The target was the SKP1 component POZ domain-containing protein from Caenorhabditis.

Target sequence: MTSQVWILLSEDGRCHAVSDMALRVSTELTKRVEQIGLLKGAKNALIVDNVSAECLLKVIQWSNTHTHASPDNQALLNSDEIKFFKGMNSRDICKLGLAAKALGNKSLENGCQKILLESNQSYYYFN

Starting nanobody, numbered sequentially along the chain: EVQLVESGGGLVQPGGSLRLSCTASGMLSGILSMGWYRQAPGNQRELAATISSGGSTNYADSVKGRFTISRDKNTVYLQMNSLKPEDTAVYYCHLIQRIATPFRAAYWGQGTQVTVSS

Co-folded model of the target and the binder:
Amino acid sequence: MTSQVWILLSEDGRCHAVSDMALRVSTELTKRVEQIGLLKGAKNALIVDNVSAECLLKVIQWSNTHTHASPDNQALLNSDEIKFFKGMNSRDICKLGLAAKALGNKSLENGCQKILLESNQSYYYFN
Amino acid sequence: EVQLVESGGGLVQPGGSLRLSCTASGMLSGILSMGWYRQAPGNQRELAATISSGGSTNYADSVKGRFTISRDKNTVYLQMNSLKPEDTAVYYCHLIQRIATPFRAAYWGQGTQVTVSS
């Protein structure tokens, strides 16, 4: 009754479940889910092109922890957010940022920009 | 909303023929492909045939030479000849359309039963 789960397909056909609350973090994604009117069950699916299954999974993971409004343009990344990017090189983070932009996930787009900027500052200080 | 209405299923003897049809209606913005998948009891849903907007066809090996897919506007047809008991399944209409970059939508019909039995 309270939460609804939506099914998304990445370009490779893998299924990704996303809650209604997490979906709303990605405004373009929300718009298209509402436009196609997903029916009960596995009758209809939204396919997201040019976004890898790995990127889409990361978008959903971020959205699950950012379901409320974010003061994203002023704050530094917190320790959990920094951990979210652990193990990703700058190319992966850039790809994720582009995926976030395409899906309308502003908080993740900003987070990707912040982690890239902080990595550059850390590089200068250590070298 | 997009709706898919299938028809043409039924019971037929081995060697017989059936013609399935599926008409898409509703908010159609540009059909990229239509086709048919089938699911026998206890099995996974599998491709039978698809046809792209450009007319390119793709068939499962198990139906090549016996099934022919064709499309007229928003209606797709599957002509099934030389039917075998192994073709017994629920046949589902499938449609993919572009709604906005980078998004596509996939739709399924409710299915129509095809039974090939002596």
């Amino acid at each position: 009754m309270t939460s609804q789960v939506w099914i998304l397909l990445s370009e490779d056909g893998r299924c990704h479940a996303v809650s209604d609350m997490a979906l709303r973090v990605s405004t373009e994604l929300t718009k298209r889910v509402e436009q196609i009117g997903l029916l009960k069950g596995a009758k209809n699916a939204l396919i997201v092109d040019n976004v890898s299954a790995e990127c889409l999974l990361k978008v959903i993971q971020w959205s699950n922890t950012h379901t409320h409004a974010s003061p994203d343009n002023q704050a530094l990344l917190n320790s959990d957010e920094i951990k979210f990017f652990k193990g990703m090189n700058s190319r992966d983070i850039c790809k994720l940022g582009l995926a976030a932009k395409a899906l309308g996930n502003k908080s993740l787009e900003n987070g990707c920009q912040k982690i890239l900027l902080e990595s550059n500052q850390s590089y200068y200080y250590f070298n | 909303e997009v709706q898919l209405v299938e028809s043409g299923g039924g019971l037929v003897q081995p060697g017989g023929s059936l013609r399935l049809s599926c008409t898409a209606s509703g908010m159609l913005s540009g059909i990229l492909s239509m086709g048919w998948y089938r699911q026998a009891p206890g099995n996974q849903r599998e491709l039978a045939a698809t046809i792209s907007s450009g007319g390119s066809t793709n068939y499962a090996d198990s139906v090549k030479g016996r099934f022919t897919i064709s499309r007229d506007k928003n209606t797709v047809y599957l002509q099934m000849n030389s039917l075998k008991p192994e073709d017994t399944a629920v046949y589902y209409c499938h449609l993919i359309q572009r709604i906005a970059t980078p998004f596509r939508a996939a739709y399924w019909g409710q299915g129509t039963q095809v039974t090939v039995s002596s």

All structures and binding outcomes described here were computational predictions, and none was measured.

## Mutant 1: F103M

The CDR3 swap F103M sent computed binding far below that of the starting design, which served as the first reference. F103 had nestled among target L29, R32, L46, V48 and L103, whereas the mutant could not be placed reliably. This largely nonpolar patch may have suited a broad ring better than a flexible chain.

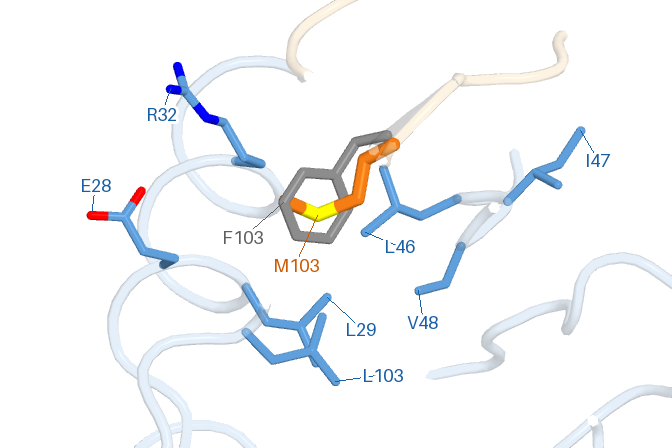
F103M beside target L29, R32, L46, V48 and L103, with the old side chain in gray, the new one in orange and target residues in blue. Throughout, dashed lines are the polar contacts of just the one model drawn; the description keeps to bonds found in a majority of the models.

## Mutant 2: A106G

With A106G in CDR3, the nanobody was much less likely to bind, by the model. A106 had formed a backbone hydrogen bond with target A45, and the mutant yielded no dependable complex. Glycine can form the same bond, so its extra flexibility was a plausible cause.

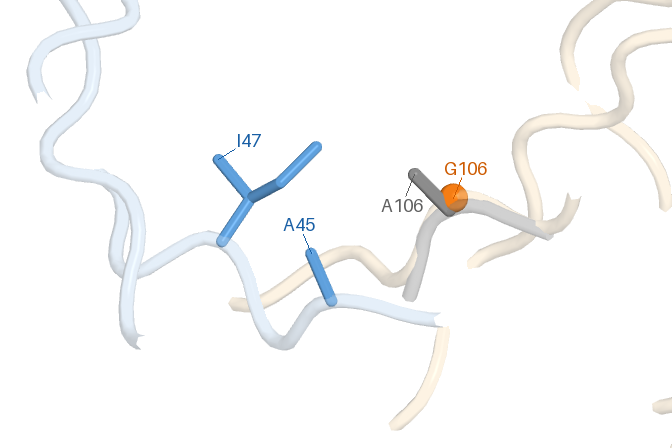
A106G laid onto the reference pose, with target A45 and I47.

## Mutant 3: I99Y

I99Y, also in CDR3, underperformed heavily in silico. Isoleucine had rested against the target's helical residues R32 and I36, but no trustworthy binding mode emerged with tyrosine. The ring may have been too bulky for this surface.

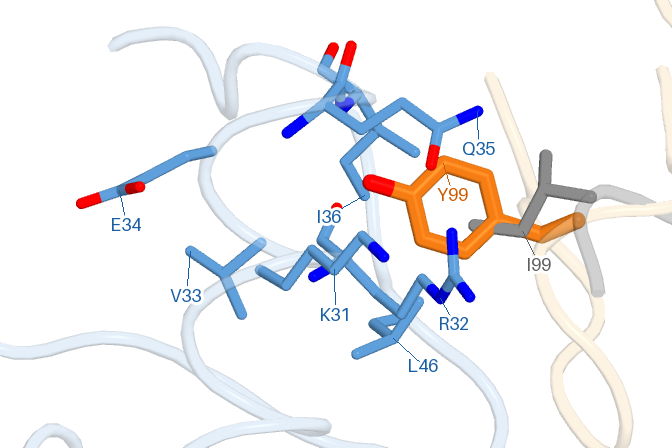
I99Y superposed on the reference pose, with target R32, Q35, I36 and L46.

## Mutant 4: Y107L

Computed binding went up with Y107L, and this mutant became the reference. At the end of CDR3, leucine lay against target loop residue N44, as tyrosine had. Binder R104 stopped packing against target D49 but kept their salt bridge. The contacts did not explain the gain, although a smaller aliphatic side chain may have fitted more easily.

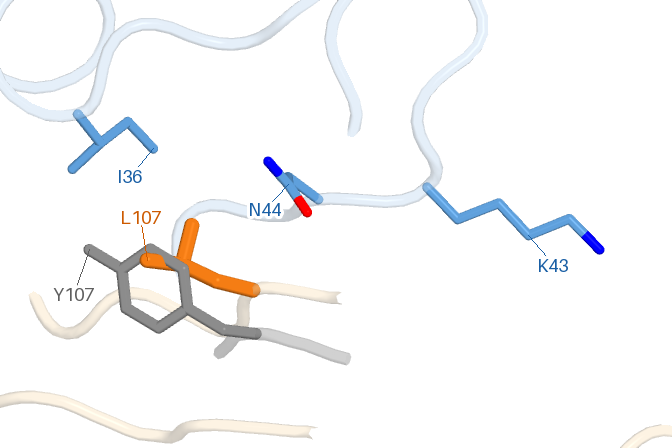
Y107L near target I36, K43 and N44.

## Mutant 5: F103Y

F103Y left computed binding essentially unchanged and was not adopted. Tyrosine kept the contacts with target R32, L46, V48 and L103, lost those with E28 and L29, and hydrogen-bonded to the backbone of target A102. Binder P102 also came against target N50. The retained ring probably preserved the core packing, with gains and losses roughly cancelling.

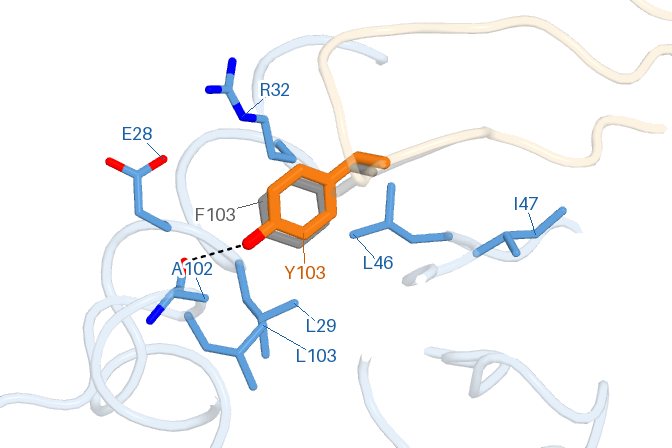
F103Y among target E28, L29, R32, L46, A102 and L103.

## Mutant 6: R104V and A106Y

The CDR3 pair R104V and A106Y was predicted to bind far more weakly. In the reference, both positions touched target I47, their backbones bonded to target I47 and A45 respectively, and R104 formed a salt bridge with target D49. The mutant had no reliable placement. Lost charge pairing or crowding by tyrosine could have been responsible, but the effects were not separable.

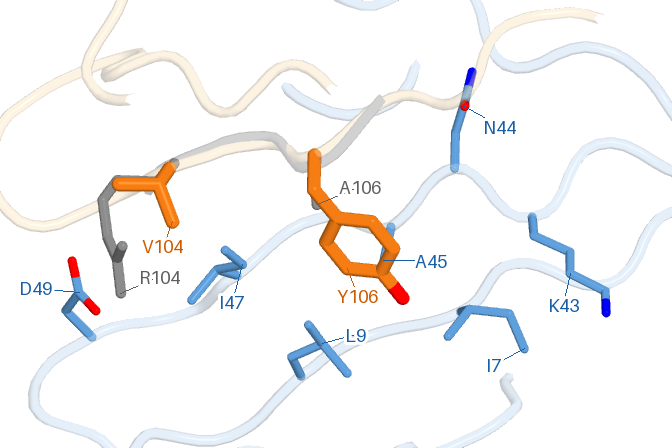
R104V and A106Y laid onto the reference pose, with target A45, I47 and D49.

## Mutant 7: A106S

A106S outperformed the reference in silico and was carried forward alongside Y107L. Like alanine, serine bonded through its backbone to target A45 and leaned on target I47. These unchanged contacts left the gain unexplained, though serine may have suited the strand by staying small without being as flexible as glycine.

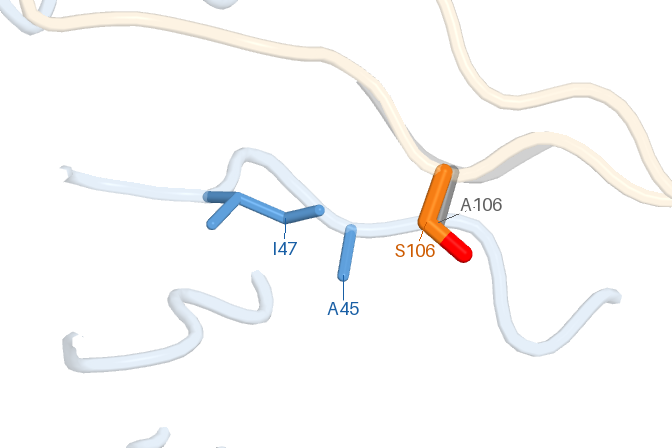
A106S next to target A45 and I47.

## Mutant 8: I96D and F103T

Combining I96D and F103T in CDR3 lowered computed binding sharply. I96 had only grazed target I47, while F103 had occupied the patch around target L46, V48 and L103. No credible complex was obtained for the mutant. Loss of the ring was a plausible cause, but the new negative charge could also have contributed.

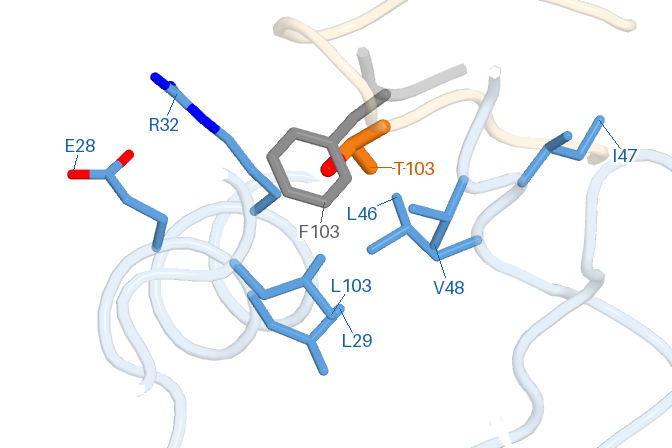
F103T superposed on the reference pose, with target L29, R32, L46, V48 and L103.

## Mutant 9: L107F

The L107F mutant was predicted to bind more weakly. Phenylalanine still met target N44, but binder F103 lost contact with target E28. Together with the earlier tyrosine result, this suggested that aromatic rings fitted here less well than leucine.

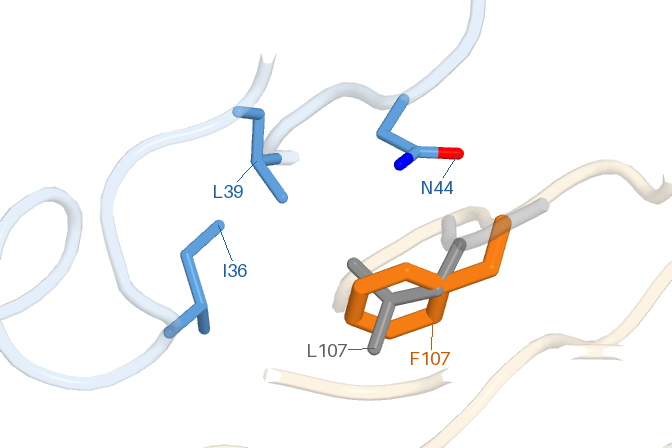
L107F with target I36, L39 and N44.

## Mutant 10: F103M and L107M

Together, F103M and L107M underperformed in silico. M107 preserved the contact with target N44, and binder P102 gained one with target A102. M103 touched target E28, L29, R32 and L46 but, unlike phenylalanine, missed V48 and L103. Poorer filling of this patch was consistent with the first mutant, although a contribution from L107M could not be excluded.

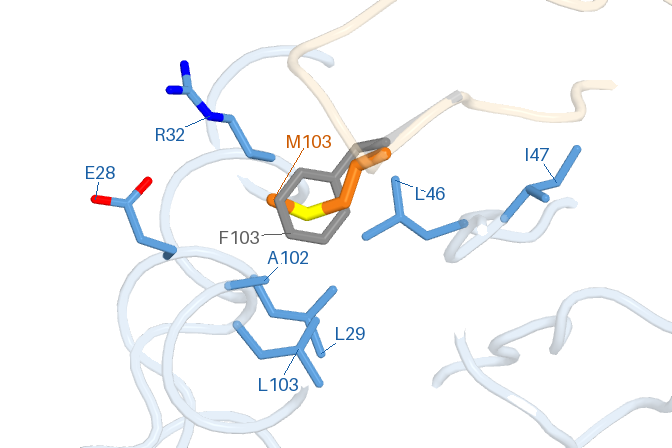
F103M among target E28, L29, R32, L46, A102 and L103.

## Mutant 11: R104N

R104N made the nanobody less likely to bind, by the model. Asparagine retained the backbone hydrogen bond and packing with target I47 but lost the salt bridge to target D49. New contacts from binder P102 to target A102 and from binder S106 to target A45 apparently did not compensate, suggesting that arginine's charge and reach mattered.

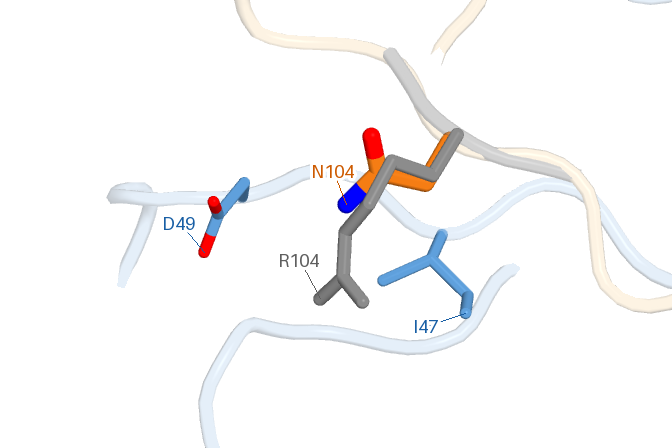
R104N beside target I47 and D49.

## Mutant 12: L107A

Computed binding went down with L107A. Leucine had packed against target N44, whereas alanine only brushed K43 and N44. The neighbouring binder framework residue W108 exchanged its backbone hydrogen bond to target N44 for one to K43. Alanine was probably too short to sit snugly against this loop.

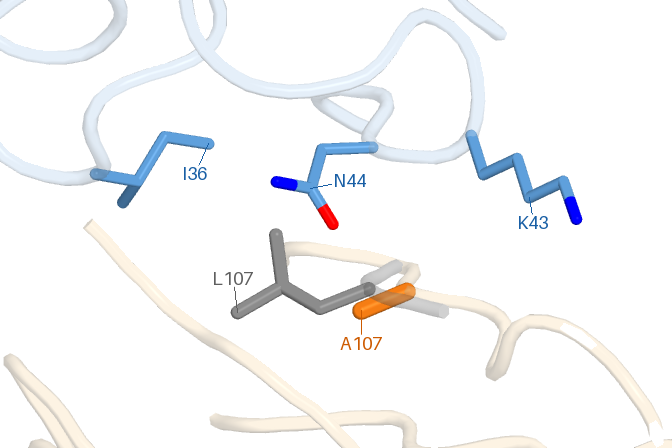
L107A near target I36, K43 and N44.

## Mutant 13: M27Y and P102G

The mutant carrying M27Y and P102G was predicted to bind more tightly and became the reference. In CDR1, M27 had skimmed target Q35, and Y27 made similarly faint contact with Q35 and I36. In CDR3, G102 gave up proline's packing against target D49, kept the backbone hydrogen bond to it and added another to target N50. Binder F103 gained contact with target N50 while losing E28 and L29.

Glycine has a backbone NH and a conformational freedom that proline lacks, which may have extended the backbone pairing. Neither swap was tested alone, however, so the gain could be assigned only to the pair.

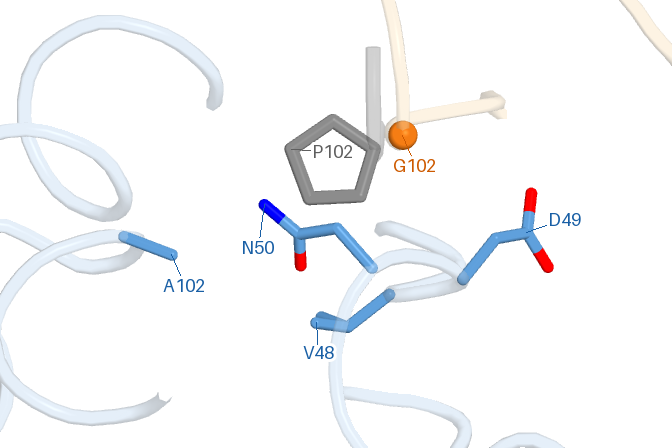
P102G with target V48, D49, N50 and A102.

## Mutant 14: I99E

I99E underperformed the new reference in silico. Glutamate kept isoleucine's contact with target I36 but lost that with R32, forming no salt bridge despite their opposite charges. Binder framework residue R45 also came against target K43, a like charge. As with I99Y, the result suggested that this helical surface preferred a compact nonpolar side chain.

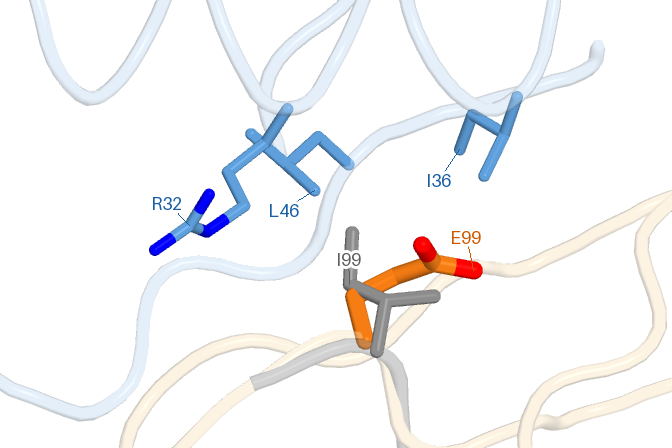
I99E beside target R32, I36 and L46.

## Mutant 15: F103N and L107K

With F103N and L107K, computed binding fell steeply. F103 had contacted target R32, L46, V48, N50 and L103, and L107 had met target N44, but the mutant's position could not be predicted with confidence. Both swaps replaced nonpolar packing groups with polar ones, and either could have contributed.

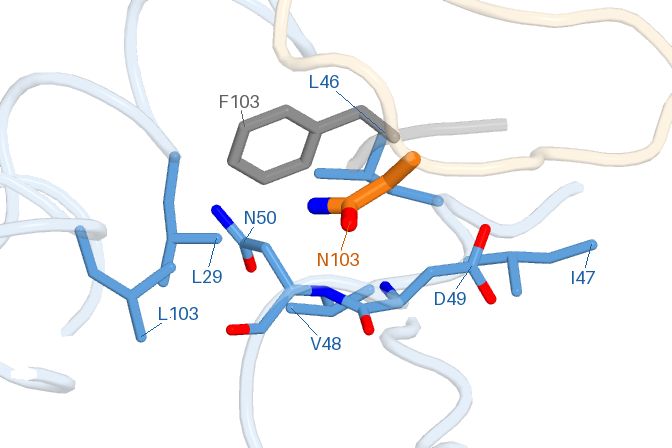
F103N laid onto the reference pose, with target L46, V48, N50 and L103.

## Final design and target preferences

Mutant 13, carrying M27Y, P102G, A106S and Y107L, was the best design overall. It far outperformed the starting nanobody in silico, and its interface was predicted with confidence.

Final sequence: EVQLVESGGGLVQPGGSLRLSCTASGYLSGILSMGWYRQAPGNQRELAATISSGGSTNYADSVKGRFTISRDKNTVYLQMNSLKPEDTAVYYCHLIQRIATGFRASLWGQGTQVTVSS

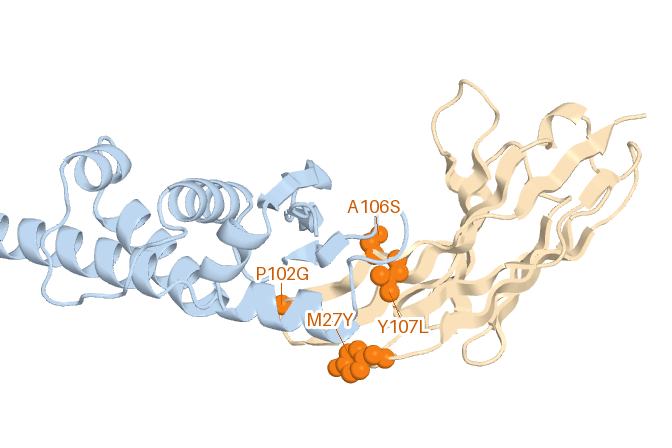
The final complex, with the target in pale blue, the binder in pale orange and side chains that differ from the start as orange spheres.

CDR3 carried most of the modelled interface, pairing its backbone with a target strand and the adjoining loop: binder G102 with D49 and N50, R104 with I47, and S106 with A45. In the binder framework, W108 met target K43 and N44, and E1 formed a salt bridge with target K40, though neither position was varied.

The predictions favored an aromatic ring, phenylalanine or tyrosine, at binder position 103 to cover the patch around target L46, V48 and L103. They also favored isoleucine at 99 against the target helix, arginine at 104 to reach target D49, a small residue at 106 (serine over alanine), and a medium-sized aliphatic leucine at 107. Glycine at 102 and tyrosine at 27 were favored as a pair. The predictions argued against removing the ring at 103, losing the charge at 104, or placing glycine at 106, tyrosine or glutamate at 99, or an aromatic residue or alanine at 107.